# Substitutions in a nanobody against a DUF4160 protein

The target is a DUF4160 domain-containing protein from Hyphomicrobiales.

Target sequence: MPEIVRLNQCRICIYPGDHVPPHFHVRGPGWTASIQIGSFQVLKGSGPKSALEEAIRWARMPANLHRLCDEWRRLNERD

Starting nanobody, numbered sequentially and not by an antibody scheme: QVQLVESGGGVVQPGRSLRLSCAASGFTFSEFAMGWYRQAPGKQRELVAYISNGANFGRYADSVKGRFTISRDNSKNTMYLQMNSLKPEDTAVYYCARQPVRRERRDYWGQGTQVTVSS

Here is the predicted structure of the unmutated complex.
Amino acid sequence: MPEIVRLNQCRICIYPGDHVPPHFHVRGPGWTASIQIGSFQVLKGSGPKSALEEAIRWARMPANLHRLCDEWRRLNERD
Amino acid sequence: QVQLVESGGGVVQPGRSLRLSCAASGFTFSEFAMGWYRQAPGKQRELVAYISNGANFGRYADSVKGRFTISRDNSKNTMYLQMNSLKPEDTAVYYCARQPVRRERRDYWGQGTQVTVSS
């Protein structure tokens, strides 16, 4: 459920009950980073540049961005 | 203090347009998704349009798709609703709302702006 997609160098996750701003987590061996949805600024943590670039490239694709926004809304927003 | 102030409502004829604005203050506007809600007499409040914090994603009620457009300017702390081809059934009080996250106990709404569509 938290895992949205598994990429070559990382996994992308969205967790329930998380804080604003809307963000996703990028995870790999021994590292994690949080990236704001939309701006793609790193909010917290760090990781290999190539892995973060792969995650952002995936997240910038319109269909994938919409998945991230929908999942953030479903898991972290209420009516 | 979180404040949301709507403007731009009024009385118009069917088929005309209005543009609503919502001025936000007291919080980091760009961190929150926002929504426009409306409530007609005798009806429940309904979500009209939703916009993500980065303005890259929006959703609309079926009844307004193709006629209404939500937008935001994070540099001005302002959200907008462009309402085209207005119909009598669009008559309602329209509310600007900061979308609550599951961790929040409070909802934040403006006082509303009246939109009346009649001949």

All structures and outcomes here are computed predictions, untested by experiment.

## Glutamine in place of Tyr50, lysine in place of Gln99, histidine in place of Val101

In the binder's CDR2, Tyr50 lies against the target's Arg73 and hydrogen-bonds to its Glu77. Gln99 and Val101, in CDR3, only graze the target.

The modelled interaction gets far weaker, and the starting nanobody remains the parent sequence. No reliable pose emerges, so the loss of the tyrosine's contacts is only a plausible cause.

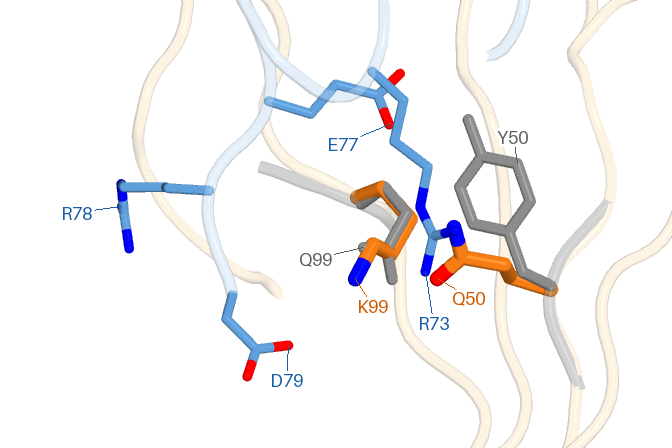
Gln50 and Lys99 overlaid on the parent's pose near target Arg73 and Glu77, with old side chains gray, new ones orange and target residues blue. In every panel, a dashed line is a polar contact in that particular model; the text goes by what most predictions agree on, which may be fewer bonds.

## Tyrosine in place of Pro100, glutamine in place of Arg105, aspartate in place of Arg106

These CDR3 residues all meet the target's Arg78. Pro100 packs against it and pairs with its backbone, Arg106 bonds to it through the main chain, and Arg105 brushes it.

This design is a much poorer predicted binder and cannot be placed with confidence. Proline restricts the backbone, so removing it may loosen the loop around target Arg78.

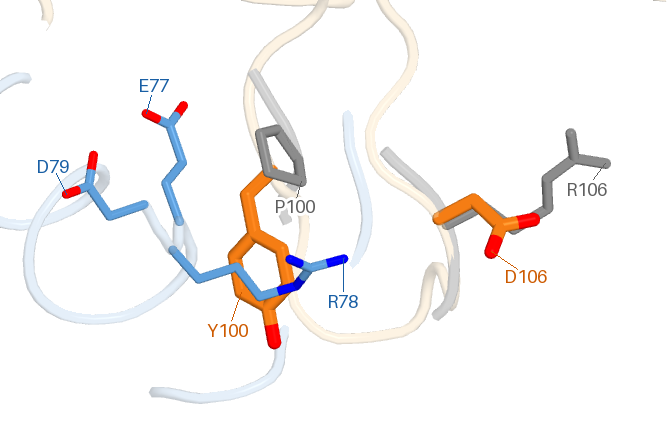
Tyr100 and Asp106 overlaid on the parent's pose near target Arg78.

## Valine in place of Phe32, alanine in place of Tyr50, asparagine in place of Phe57

Phe32 in CDR1 covers target Val20. In CDR2, Tyr50 meets target Arg73 and Glu77, and Phe57 rests on the target helix at His66, Cys69 and Asp70.

By the model, binding becomes far less likely, with no dependable pose. Losing three aromatic rings at once probably removes too much packing surface.

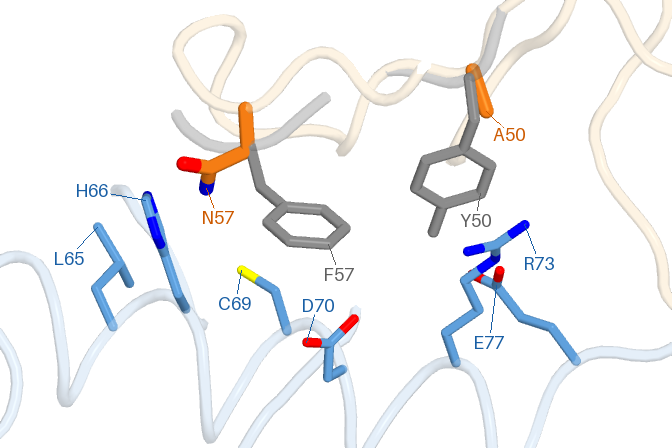
Asn57 and Ala50 overlaid on the parent's pose beside target His66, Cys69 and Arg73.

## Valine in place of Ala55, glutamine in place of Val101, glutamate in place of Arg106

Ala55 in CDR2 has no stable contact, Val101 skims target Val20 and Asn76 to Arg78, and the backbone of Arg106 bonds to target Arg78.

The modelled interaction gets stronger, and this becomes the parent sequence. Gln101 packs against target Val20, Val55 just reaches target Gly38 and Leu65, and Glu106 keeps the backbone bond despite the reversed charge. Binder Ser52 gains target Cys69, while Asn56 and Phe57 each give up a contact. Closer packing at 101 may contribute, though no substitution is tested alone.

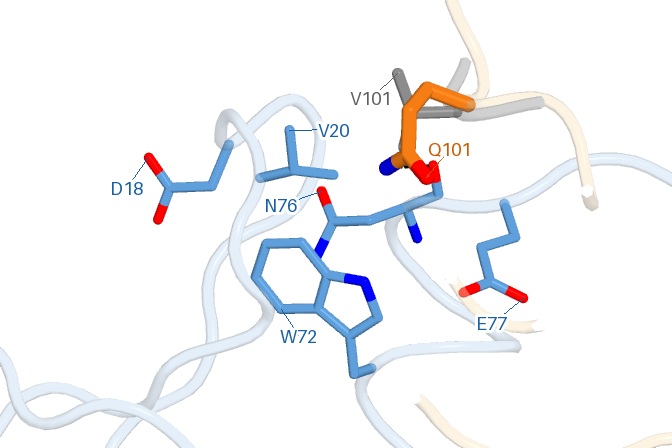
Glutamine in place of Val101, near target Val20 and Asn76.

## Leucine in place of Glu31, tyrosine in place of Phe32, phenylalanine in place of Arg102

Glu31 and Phe32 in CDR1 sit on target Pro21 and Val20, respectively. Arg102 in CDR3 hydrogen-bonds to the target backbone at Arg74, Leu75 and Asn76.

Together these substitutions are expected to hurt badly, and the pose becomes uncertain. Arginine suits the exposed carbonyls at the end of a helix, and a phenylalanine side chain cannot donate those bonds, which may explain the drop.

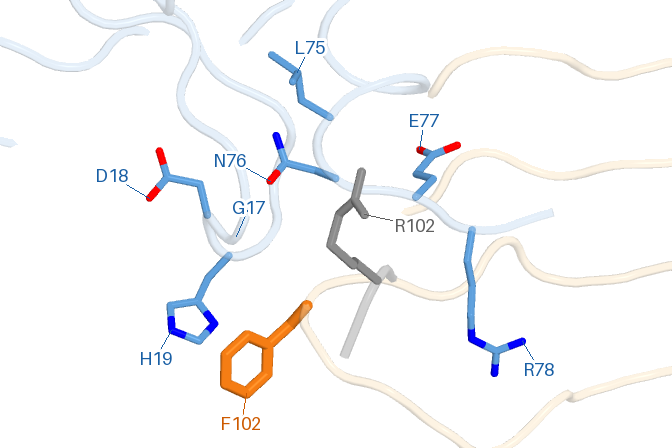
Phe102 overlaid on the parent's pose near target Leu75 and Asn76.

## Asparagine in place of Gln99, tyrosine in place of Arg103

Both CDR3 residues make only glancing contacts in the parent, Gln99 with target Glu77 and Arg78, and Arg103 with target Gly17.

The design is far inferior by the score and has no trustworthy pose. Such light contacts do not explain so large a loss.

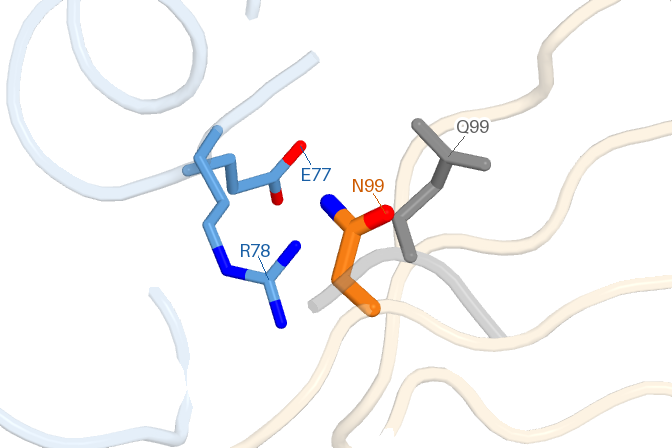
Asn99 overlaid on the parent's pose beside target Glu77 and Arg78.

## Tryptophan in place of Asn53, isoleucine in place of Gln99

Asn53 in CDR2 rests on target Pro22, while Gln99 still only skims target Glu77 and Arg78.

This is a better predicted binder, and both substitutions carry forward. Trp53 spans the target's Pro22, Ile37, Cys69 and Trp72, and Ile99 packs against its Glu77. Binder Ser52 and Tyr50 lose some packing. Burial of more nonpolar surface is a likely reason, but either substitution could be responsible.

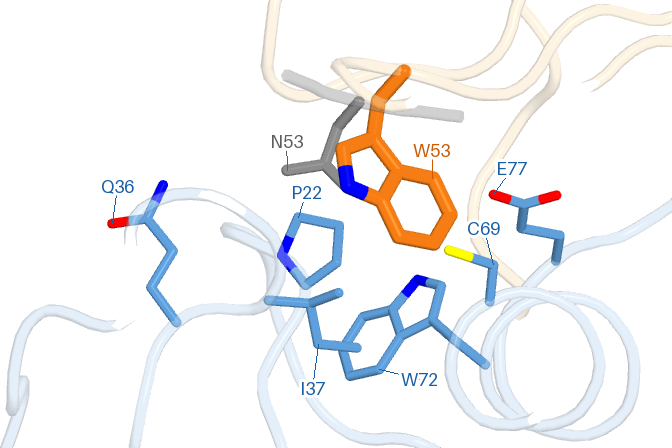
Tryptophan in place of Asn53, among target Pro22, Ile37, Cys69 and Trp72.

## Aspartate in place of Tyr50, tyrosine in place of Phe57, leucine in place of Arg59

Along CDR2, Tyr50 holds target Arg73 and Glu77, and Phe57 touches target His66. Arg59 forms a salt bridge with target Asp70 but lies near the like charge of target Arg73.

The modelled interaction gets weaker, so the parent stays. Asp50 makes a salt bridge with target Arg73 and Tyr57 keeps target His66, but Leu59 finds no lasting partner. The new ion pair apparently does not repay the lost bonds to target Asp70 and Glu77.

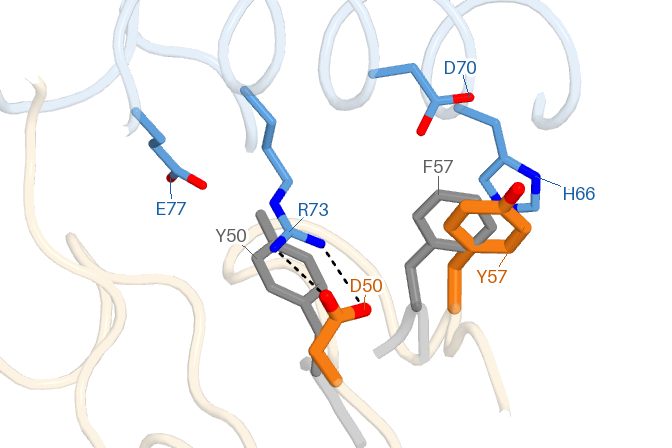
The substituted Tyr57 and Asp50 near target His66, Arg73 and Glu77.

## Alanine in place of Trp53, threonine in place of Gln101, glutamine in place of Glu106

Trp53 covers the nonpolar patch around target Pro22. In this parent, Gln101 touches target Val20 and bonds to target Asn76 and Arg78, while Glu106 hardly reaches that arginine.

The design is superior by the score and becomes the parent sequence. Ala53 retains only target Pro22, Thr101 makes faint contacts and Gln106 has no steady ones. Elsewhere, binder Ser52 regains target Cys69, Val55 meets target Ile37, and Arg103 bonds to the backbone of target Gly17. The substituted residues' own contacts do not explain the gain; perhaps a small residue at 53 lets its neighbours settle closer.

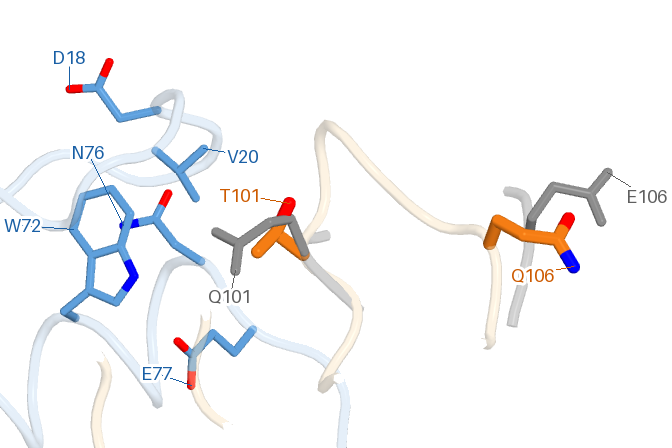
The substituted Thr101 and Gln106, with target Val20, Asn76 and Glu77.

## Tyrosine in place of Phe32, valine in place of Phe57, phenylalanine in place of Glu104

Phe32 lies on target Val20, and Phe57 on target His66 and Cys69. Glu104 in CDR3 has no regular partner.

This combination is expected to hurt and is not kept. Tyr32 and Val57 touch the same residues as before, and Phe104 stays unengaged. Binder Val55, however, loses target Ile37, Leu65 and Cys69, suggesting that CDR2 sits less snugly.

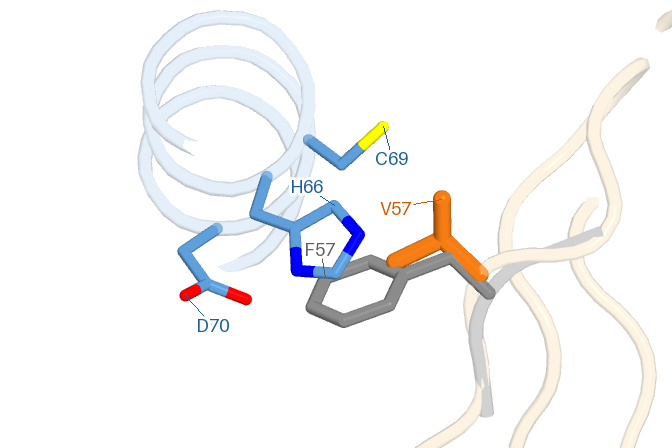
Valine in place of Phe57, beside target His66 and Cys69.

## Glycine in place of Ala33, arginine in place of Ile99, tyrosine in place of Thr101

Ala33 in CDR1 grazes target Glu77, Ile99 packs against target Glu77 and Asp79, and Thr101 brushes target Val20, Asn76 and Glu77.

By the model, the design is less likely to bind than its parent. Arg99 forms salt bridges with both acidic residues and Tyr101 lies on target Val20 and Trp72, yet binder Tyr50 loses its bond to target Glu77, and Glu31 and Arg103 lose some packing. Arg99 may compete with Tyr50 for the same carboxylate, and burying charges carries a desolvation cost.

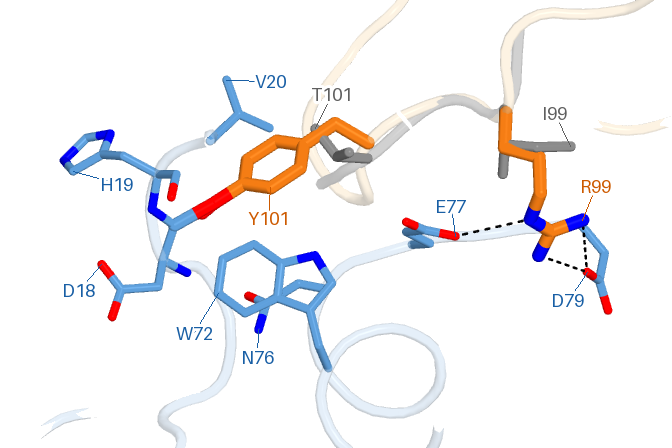
The substituted Tyr101 and Arg99 near target Val20, Trp72, Glu77 and Asp79.

## Leucine in place of Phe57, glutamate in place of Ile99, arginine in place of Gln106

Phe57 contacts target His66 and Cys69, Ile99 contacts target Glu77 and Asp79, and Gln106 is free of the target.

The modelled interaction gets much weaker. Leu57 preserves the helix contacts, but neither Glu99 nor Arg106 engages, and binder Pro100 loses its backbone bond to target Arg78. Repulsion between Glu99 and the target's acidic tail is a reasonable explanation.

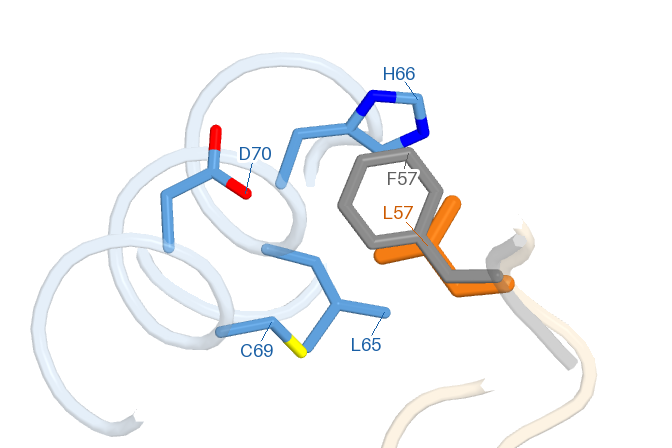
Leucine in place of Phe57, beside target His66 and Cys69.

## Asparagine in place of Ala33, threonine in place of Phe57

Ala33 sits just within reach of target Glu77, and Phe57 leans on target His66 and Cys69.

The result is a far poorer predicted binder with no settled pose. Threonine may be too small and polar for the helix face, or asparagine may crowd position 33.

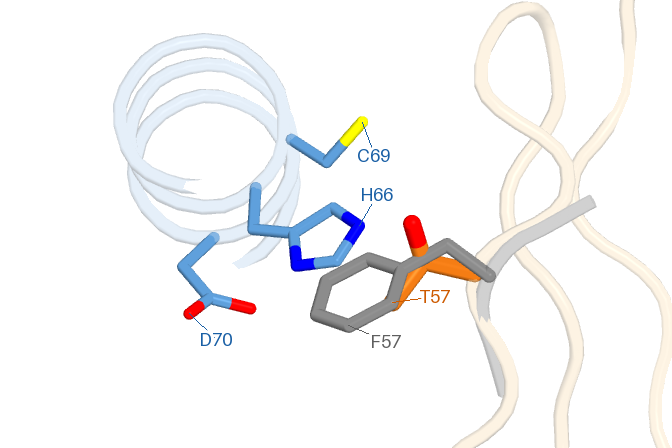
Thr57 overlaid on the parent's pose near target His66 and Cys69.

## Aspartate in place of Glu31, aspartate in place of Arg103

Glu31 rests on target Val20 and Pro21. Arg103 now runs along the target's Gly17, Asp18 and His19, bonding to the glycine's backbone.

The pair is expected to hurt severely, and the model cannot place the binder reliably. An aspartate side chain at 103 cannot donate that bond and may also be repelled by target Asp18.

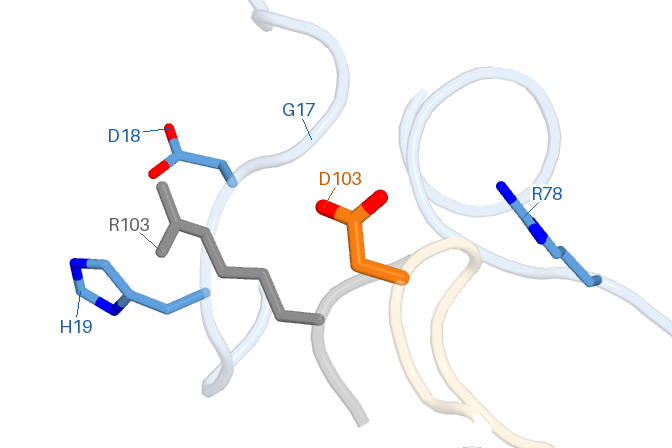
Asp103 overlaid on the parent's pose near target Gly17, Asp18 and His19.

## Asparagine in place of Glu31, isoleucine in place of Phe57, glutamine in place of Thr101

Glu31 meets target Val20 and Pro21, Phe57 meets target His66 and Cys69, and Thr101 makes only passing contacts.

Binding becomes more likely by the model, and this design is the new parent sequence. Asn31 keeps both contacts, and Ile57 shifts to target Leu65 and His66, although binder Val55 loses some helix packing. Gln101 packs against target Val20 and bonds to the backbone of target Asn76. Its longer reach plausibly helps, though the credit cannot be divided among the three.

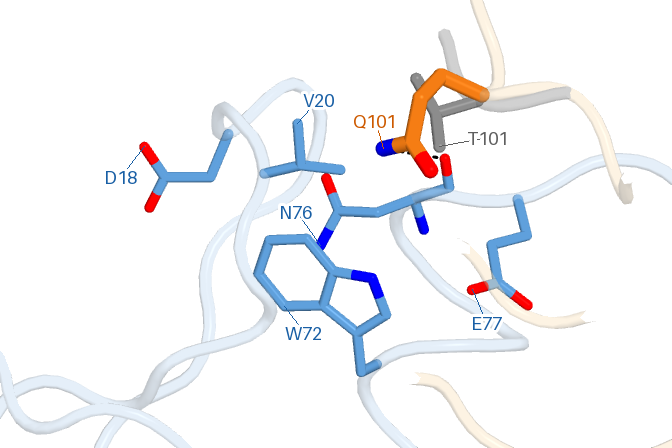
Glutamine in place of Thr101, near target Val20 and Asn76.

## Serine in place of Asn31, aspartate in place of Ala53, isoleucine in place of Arg103

Asn31 and Ala53 cover the target loop from Val20 to Pro22, and Arg103 bonds to the backbone of target Gly17.

By the score this design is far inferior, and its pose is unresolved. Asp53 would bring a charge to a nonpolar patch, and Ile103 has no side-chain donor; either could account for the loss.

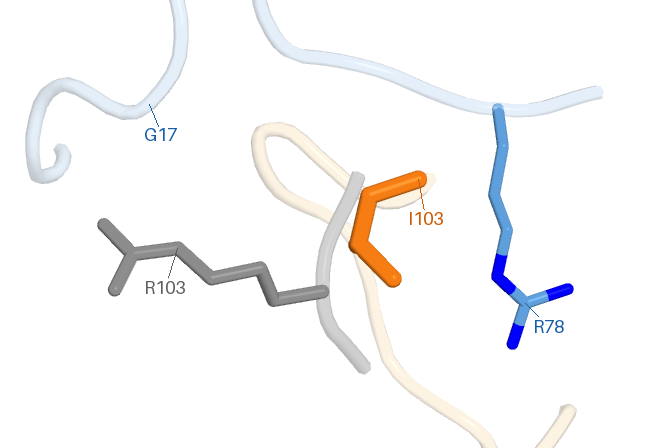
Ile103 overlaid on the parent's pose with target Gly17 and Arg78.

## Glutamine in place of Tyr50, asparagine in place of Gln101, tryptophan in place of Glu104

Tyr50 engages target Arg73 and Glu77, Gln101 links target Val20 and Asn76, and the backbone of Glu104 bonds to target Arg78.

The modelled interaction gets far weaker. Gln50 scarcely reaches target Arg73, Asn101 moves to target Glu77, and Trp104 only brushes target Val20. All three positions lose their hydrogen bonds, and binder Phe32 and Ile99 lose their packing, which suggests a general loosening.

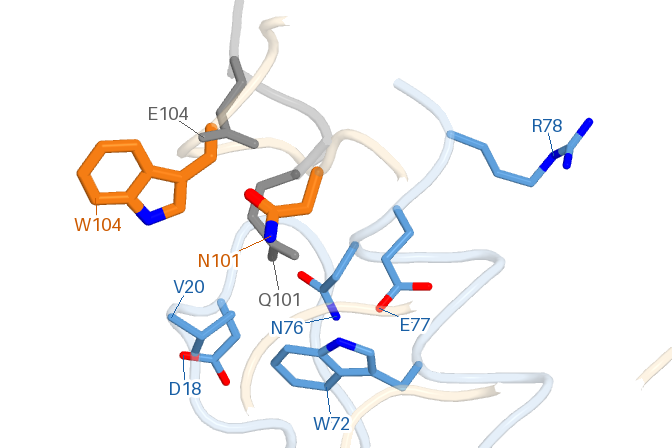
The substituted Asn101 and Trp104 near target Val20, Asn76 and Glu77.

## What this target wants from a binder

The best design is the one that introduces Asn31, Ile57 and Gln101 together, while inheriting Ala53, Val55, Ile99 and Gln106. It is a far better predicted binder than the start, with a confidently modelled interface.

Final sequence: QVQLVESGGGVVQPGRSLRLSCAASGFTFSNFAMGWYRQAPGKQRELVAYISAGVNIGRYADSVKGRFTISRDNSKNTMYLQMNSLKPEDTAVYYCARIPQRRERQDYWGQGTQVTVSS

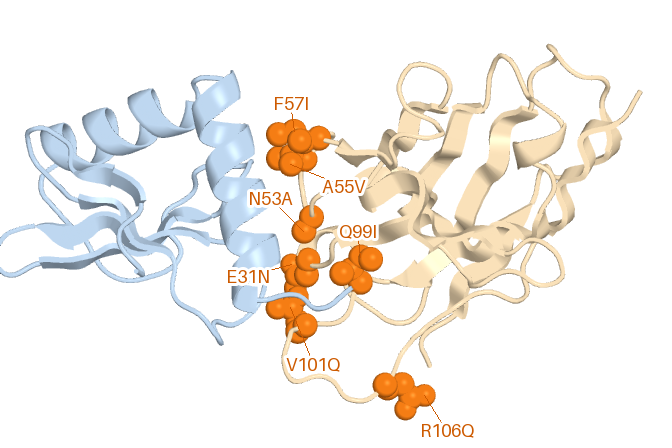
The final complex, with the target pale blue, the binder pale orange and side chains that differ from the start as orange spheres.

The predictions favor a CDR3 that hydrogen-bonds to the target's backbone: Pro100 to target Arg78, Arg102 to target Leu75 and Asn76, and Arg103 to target Gly17. Every design replacing one of these three fares far worse, though always alongside other substitutions. Binder Asp107, never varied, adds a salt bridge to target Arg78. Glutamine fits position 101, where threonine is also tolerated, and isoleucine is preferred at 99 despite the acidic target residues nearby.

In CDR2, the predictions favor Tyr50 against target Arg73 and Glu77, Arg59 opposite target Asp70, and Ser52 on target Cys69. Position 53 accepts nonpolar residues as different as alanine and tryptophan. Isoleucine or phenylalanine suits 57, although nonpolar character is no guarantee, since the designs carrying valine or leucine there lose ground. In CDR1, Asn31 and Phe32 cover target Val20 and Pro21.

The poorer predicted binders suggest avoiding either charge at 99, an acid at 53, small polar residues at 57, and the loss of Tyr50 or Phe32. They also caution against gaining a salt bridge at the cost of existing hydrogen bonds and packing.